The target is the iron donor protein CyaY from Betaproteobacteria: MMVRRFHDGGSMTETEYLEKIESAFAWIEAQVDGWNQSYDMVIETGRHGPVLETEFESGQKIITNAQAPTQQLWMASQYGAHHFVLTTEGWLDTRGAGLFEQVFASHASRLASVDCAPKGRTEDF

The starting binder is a nanobody (VHH): DVQLVESGGGLVQPGGSLRLSCAASESLFGDDIMAWYRQGPGEQRELVAVIVSGSIRVYADSVKGRFTISRDNAKNMVYLLMSNLRPEDTAVYYCNRADDGPWGQGTQVTVSS

The predicted pose of the binder on its target:
């Protein structure tokens, strides 16, 4: 039986986990740069320890958080909160909302009121 | 598993205030995302407020400016200070680690004249 979770025989090392988190944060920063350029917007990112804050022009935010004890990636905005586990298919929502890239872009699209299409995958960064 | 117990609800008049408390059974991890949710009669559970660390907060538009989320990591507590309460704030209130794991019993808030 194939389980599509990153639990096959063990967890990531702390170093591997932090590298995956850095890749996710870098992916967000790249999306924001691209969306700002494409739509002439001023979305700002800021890092505060294990947290990346993405602030939209309305003042509303998407908070992305590294959750090291569980080796998860967490996300929240006024539209909801999500927990992602790393699988062979990428960061997958534990409650069935899909991949991190899609969920993040969906929240961003609502906050920015434009189609914030995601580009690329976190693993490429 | 972290067990979360909500308290502090009650009956209050419109315009009144309440402070809800959420006690965690064990140490909350670092900069965990903690949140308050509510569920009114016949409604879906909805996010009310989120706190990450002691300073990063997100609120639903319906409560912004009236509710304040805070946390005390030394006491393993999360709070929701509700002011200028309205009848539409009537609900069972729950705390959770960003929609993770089992939900507690919640605490009932009833705003009625």
């Amino acid at each position: 039986m194939m389980v599509r979770r990153f639990h096959d025989g063990g967890s990531m090392t702390e170093t591997e986990y932090l590298e995956k988190i850095e890749s996710a944060f870098a992916w967000i920063e790249a999306q924001v740069d691209g969306w700002n350029q494409s739509y002439d917007m001023v979305i700002e990112t800021g890092r505060h320890g294990p947290v990346l804050e993405t602030e939209f022009e309305s003042g509303q935010k998407i908070i992305t958080n590294a959750q090291a004890p569980t080796q998860q990636l967490w996300m929240a905005s006024q539209y909801g909160a999500h927990h992602f586990v790393l699988t062979t298919e990428g960061w997958l929502d534990t409650r069935g909302a899909g991949l991190f890239e899609q969920v993040f872009a969906s929240h961003a699209s609502r906050l920015a009121s434009v189609d914030c299409a995601p580009k690329g995958r976190t693993e490429d960064f | 598993d972290v067990q979360l117990v909500e308290s502090g609800g009650g009956l209050v008049q419109p315009g009144g205030s309440l402070r809800l408390s959420c006690a965690a059974s064990e140490s909350l991890f670092g900069d965990d995302i903690m949140a308050w949710y509510r569920q009114g009669p016949g409604e879906q559970r909805e996010l009310v407020a989120v706190i990450v660390s002691g300073s990063i907060r997100v609120y639903a538009d319906s409560v912004k400016g009236r509710f304040t989320i805070s946390r005390d990591n030394a006491k393993n507590m999360v709070y929701l200070l509700m002011s200028n309460l309205r009848p539409e704030d009537t609900a069972v209130y729950y705390c959770n680690r960003a929609d993770d794991g089992p939900w507690g019993q919640g605490t009932q808030v009833t705003v009625s004249s």

The site lies mainly on the target's strands, including V51, I63, N65, W74, A76 and H83, with loop residues such as Q78 and R95 alongside. All three CDRs and part of the framework meet it. Residues are numbered sequentially along each chain, not by an antibody scheme.

Nothing here is measured: structures and binding effects are computational predictions. Each candidate is made from the parent, the best design so far, and compared with it. All changes are in the binder.

## I33M

Problem: What does I33M in CDR1 do to the starting design?

Solution: It is predicted to improve binding greatly. I33 rests against target N65, W74, M75 and A76. Methionine keeps the last three and trades polar N65 for hydrophobic I63, although binder A98 loses its packing on target H83. A longer, flexible side chain probably fits this largely nonpolar patch better. This candidate becomes the parent.

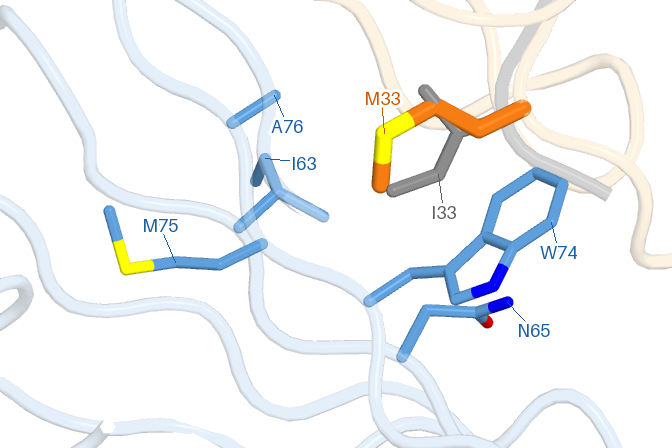
I33M beside target I63, N65, W74, M75 and A76, with the old side chain gray, the new one orange and target residues blue. The close-ups each come from a single predicted structure, whose polar contacts are dashed; only those that persist from model to model count as bonds in the text.

## V52H, Y59H and D100N

Problem: How do V52H and Y59H in CDR2 fare together with D100N in CDR3?

Solution: The combination is predicted to impair binding severely. Where valine only grazes the target, H52 packs on V51 and N65 and hydrogen bonds to N65. However, position 59 loses its backbone hydrogen bond to target Q60, and neutral N100 cannot keep the salt bridge to target R95. Binder M33 also leaves target M75 and A76. No single change can be blamed, and the parent stays.

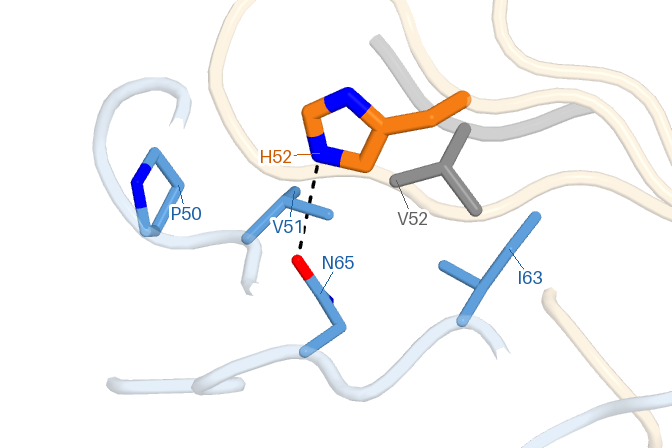
V52H near target P50, V51, I63 and N65.

## A98N

Problem: What happens when A98N puts a larger, polar side chain in CDR3?

Solution: Binding is predicted to be impaired. Like alanine, asparagine touches target W74 and makes a backbone hydrogen bond to H83, so the local contacts do not explain the result. Farther away, binder V50 loses target A76 and binder L47 moves from target G80 to Q78, hinting at a disturbed fit. A98 is kept.

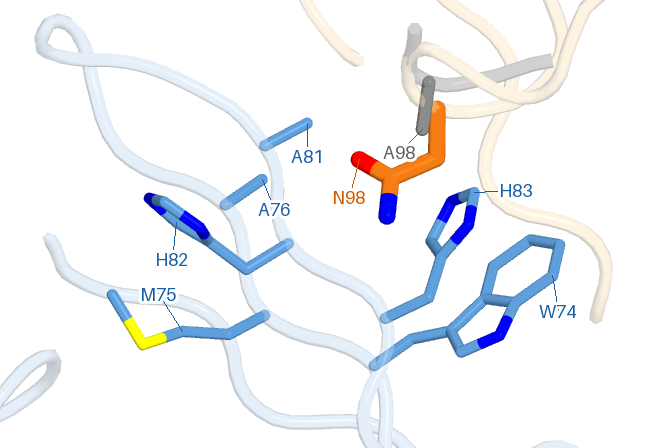
A98N with target W74, A76, A81 and H83.

## V52P

Problem: What is the effect of V52P in CDR2?

Solution: This change is predicted to impair binding sharply. Proline presses on target V51 and N65 more than valine does, but the binder shifts. New contacts form with target E53, Q60 and Q78, while binder D32 loses its hydrogen bond to target Q67 and M33 loses target M75 and A76. Proline's backbone constraint may force a placement that suits CDR1 poorly. Valine stays.

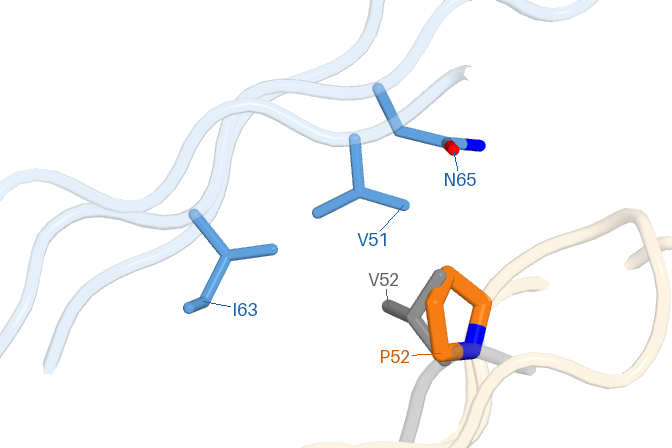
V52P next to target V51, I63 and N65.

## D32T, V52T and G101S

Problem: What follows from one change in each CDR: D32T, V52T and G101S?

Solution: Together they are predicted to impair binding greatly. T32 gives up aspartate's hydrogen bond to target Q67, T52 settles against target I63, and S101, like glycine, hardly reaches target R95. Binder L47 loses target G80. This candidate alone cannot show which change matters, and none is kept.

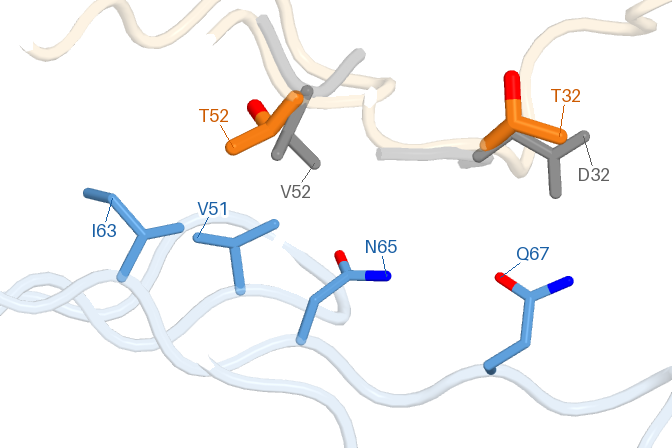
V52T and D32T with target V51, I63, N65 and Q67.

## V58I

Problem: Does the extra carbon of V58I in CDR2 make a difference?

Solution: Predicted binding is essentially unchanged. Isoleucine keeps valine's contacts with target I63 and S77 and adds A76. There seems to be room for the larger group but little reward for filling it, so the parent stands.

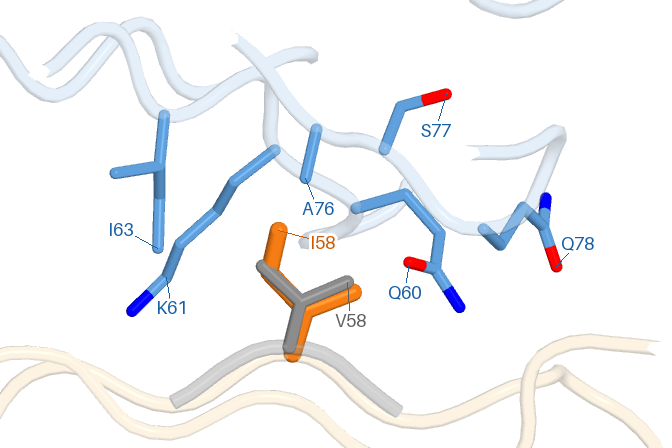
V58I among target K61, I63, A76 and S77.

## M33F

Problem: How does an aromatic ring fare in CDR1, through M33F?

Solution: The ring is predicted to impair binding heavily. Phenylalanine still lies on target W74, M75 and A76 but swaps I63 for N65. Binder L47 loses target G80, and binder D61 loses its backbone hydrogen bond to target Q78. A rigid ring probably cannot follow the surface as methionine does. M33 remains.

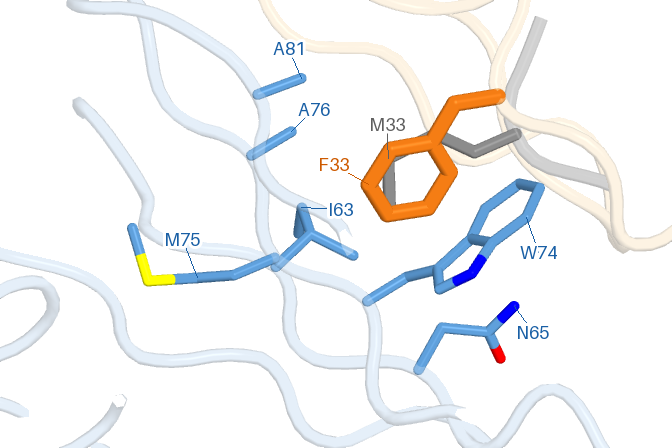
M33F against target I63, N65, W74, M75 and A76.

## M33Y

Problem: What about M33Y, a ring with a hydroxyl?

Solution: Tyrosine is predicted to impair binding severely. No reliable bound arrangement emerges, so there are no contacts to compare with methionine's on target I63, W74, M75 and A76. Bulk and a polar tip may both be awkward here. The change is dropped.

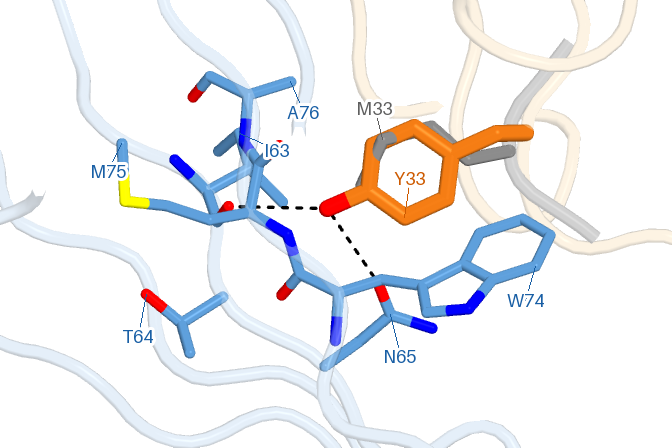
M33Y with target I63, N65, W74 and A76.

## D32T

Problem: What does D32T in CDR1 do by itself?

Solution: It leaves predicted binding about level. Threonine only brushes target Q67, so aspartate's hydrogen bond to it appears dispensable. The earlier triple's loss therefore likely comes from V52T, G101S or the combination. The parent keeps D32.

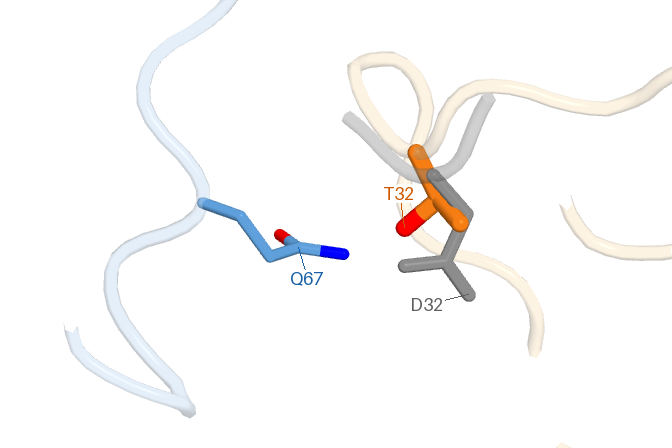
D32T beside target Q67.

## M33V

Problem: How does a smaller hydrophobic residue, M33V, compare?

Solution: Binding is predicted to be greatly impaired, and the candidate has no dependable placement on the target. Short, branched valine probably cannot span the patch from target I63 to W74 that methionine covers. M33 is retained.

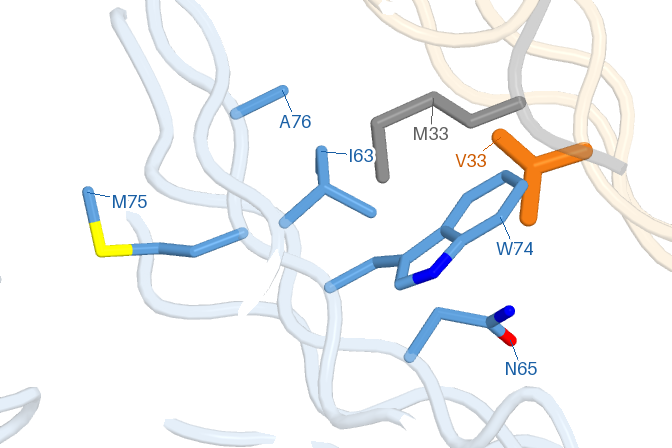
M33V near target I63, W74, M75 and A76.

## M33W

Problem: And the largest side chain, M33W?

Solution: Tryptophan is predicted to impair binding sharply. Like phenylalanine, it contacts target N65, W74, M75 and A76 but misses I63. Binder D32 and V50 lose target Q67 and A76, respectively. Shape seems to matter more here than hydrophobic bulk, and methionine stays.

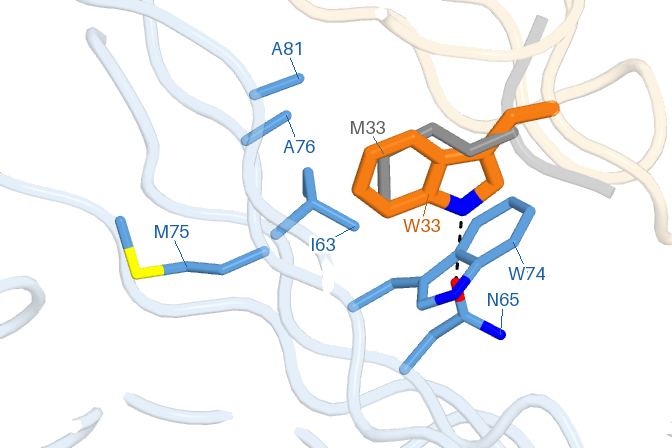
M33W against target I63, N65, W74, M75 and A76.

## D99Q

Problem: What does D99Q, replacing an acid with a longer amide, do in CDR3?

Solution: The change is predicted to improve binding. Aspartate offers only a backbone hydrogen bond to target R95, whereas glutamine hydrogen bonds to target H83 and T94 and packs on H83 and R95. Binder R97 gains packing on target W74 and a backbone bond to H83, while A98 and D100 give up their packing on those two residues, respectively. Glutamine's reach and its ability to both donate and accept hydrogen bonds likely suit this polar edge. This is the new parent.

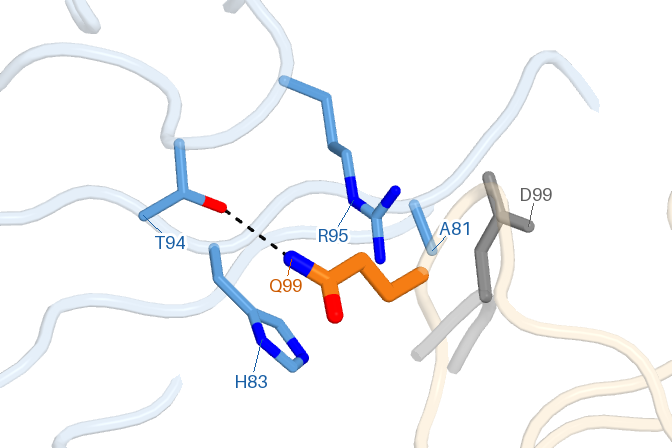
D99Q with target H83, T94 and R95.

## Q99L

Problem: What if Q99L makes that CDR3 side chain nonpolar?

Solution: Leucine is predicted to impair binding greatly. It packs on target H83 and makes a backbone bond to R95, but cannot form glutamine's hydrogen bonds to H83 and T94. Binder R97 also loses target W74, and D61 its backbone bond to target Q78. The amide seems to matter beyond its size, so Q99 is kept.

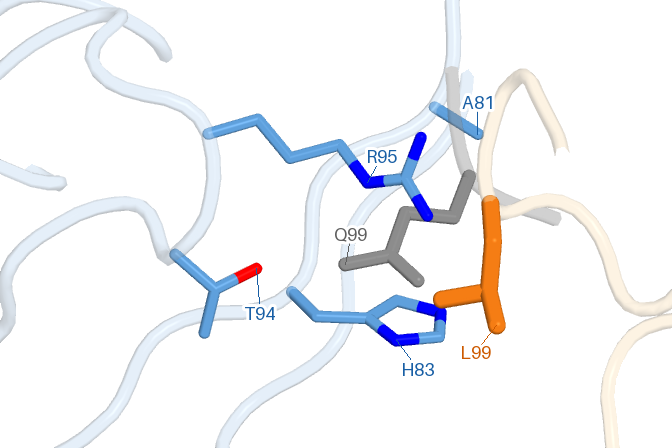
Q99L with target H83, T94 and R95.

## A98S

Problem: How does adding one hydroxyl in CDR3, with A98S, turn out?

Solution: Even this small change is predicted to impair binding severely. Alanine's backbone hydrogen bond to target H83 gives way to simple packing, and the binder moves. Its L47, V58 and D61 lose contacts with target G80, S77 and Q78, respectively. Taken with A98N, this suggests that larger, polar residues fit poorly here. Alanine stays.

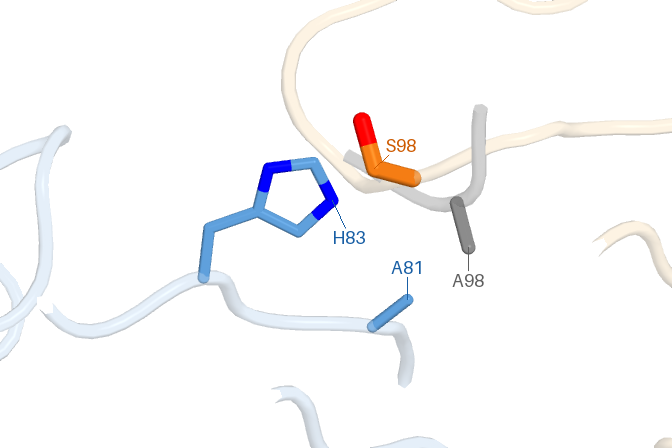
A98S beside target A81 and H83.

## G101Q

Problem: What comes of giving a CDR3 glycine a side chain, through G101Q?

Solution: Binding is predicted to be heavily impaired. In this parent, glycine makes a backbone hydrogen bond to target R95, which glutamine scarcely touches. The binder shifts, separating D32 from target Q67, M33 from target I63 and L47 from target G80. The loop may need glycine's small size or backbone freedom, and G101 remains.

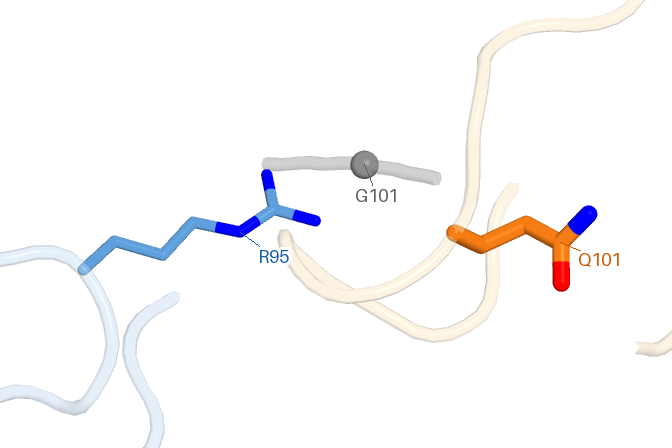
G101Q near target R95.

## G30D, R57T and V58N

Problem: How does G30D in CDR1 fare with R57T and V58N in CDR2?

Solution: The set is predicted to improve binding. Position 30 makes no lasting contact before or after. R57 barely reaches target K61, but T57 forms a backbone hydrogen bond to it. N58 trades valine's packing on target I63 and S77 for packing on K61 and hydrogen bonds to Q60 and the K61 backbone.

Elsewhere, binder D31 gains hydrogen bonds to target N65 and A68, V52 gains target V51, and M33 loses target M75. Closer polar pairing along the target strand is a plausible cause, though no change is tested alone. All three enter the parent.

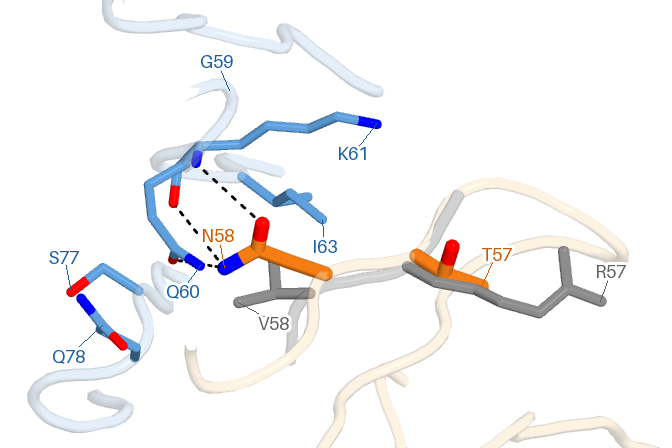
V58N and R57T along target Q60, K61, I63 and S77.

## V52P, R97N and D100S

Problem: What happens when V52P in CDR2 joins R97N and D100S in CDR3?

Solution: The trio is predicted to impair binding greatly and yields no reliable complex. In the parent, V52 packs on target V51 and N65, R97 packs on target W74 and makes a backbone bond to H83, and D100 only skims target A81 and R95. V52P is a suspect, given its earlier result alone, but the effects cannot be separated. The parent is unchanged.

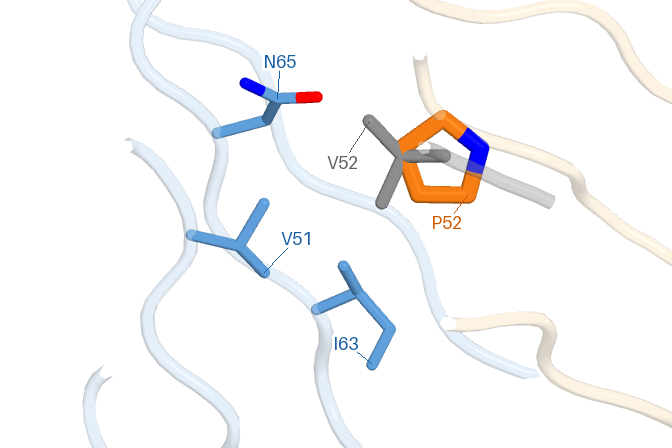
V52P with target V51, I63 and N65.

## What this target wants

The best design carries G30D, I33M, R57T, V58N and D99Q. It is predicted to bind far better than the start, with a confidently modelled interface.

Its sequence is: DVQLVESGGGLVQPGGSLRLSCAASESLFDDDMMAWYRQGPGEQRELVAVIVSGSITNYADSVKGRFTISRDNAKNMVYLLMSNLRPEDTAVYYCNRAQDGPWGQGTQVTVSS

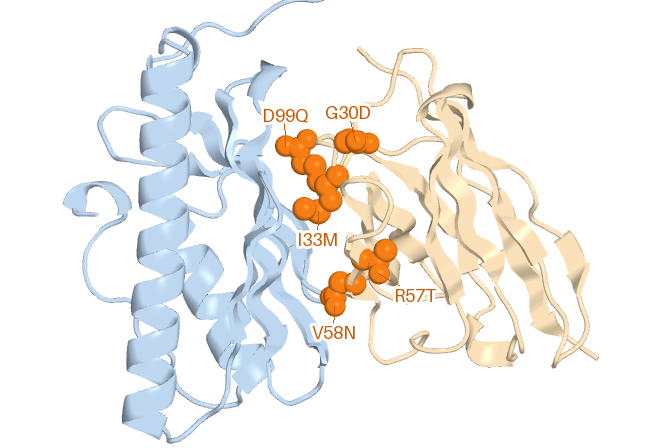
The final complex, with the target pale blue, the binder pale orange and side chains that differ from the start as orange spheres.

The predictions favor a long, flexible, hydrophobic methionine at binder position 33, lying across target I63, W74 and A76. At 99 they favor glutamine, hydrogen bonding to target H83 and T94. Alanine at 98 and glycine at 101 appear to keep the CDR3 backbone close to target H83 and R95, with R97 resting on target W74. In CDR2, they favor keeping V52 and pairing T57 and N58 with target Q60 and K61, although that pair is tested only together with D30.

Threonine at 32 and isoleucine in place of V58 make little predicted difference. The predictions argue against aromatic rings or valine at 33, proline at 52, serine or asparagine at 98, leucine at 99 and glutamine at 101. New local contacts are not favored when they come at the cost of the binder's fit across the rest of the site.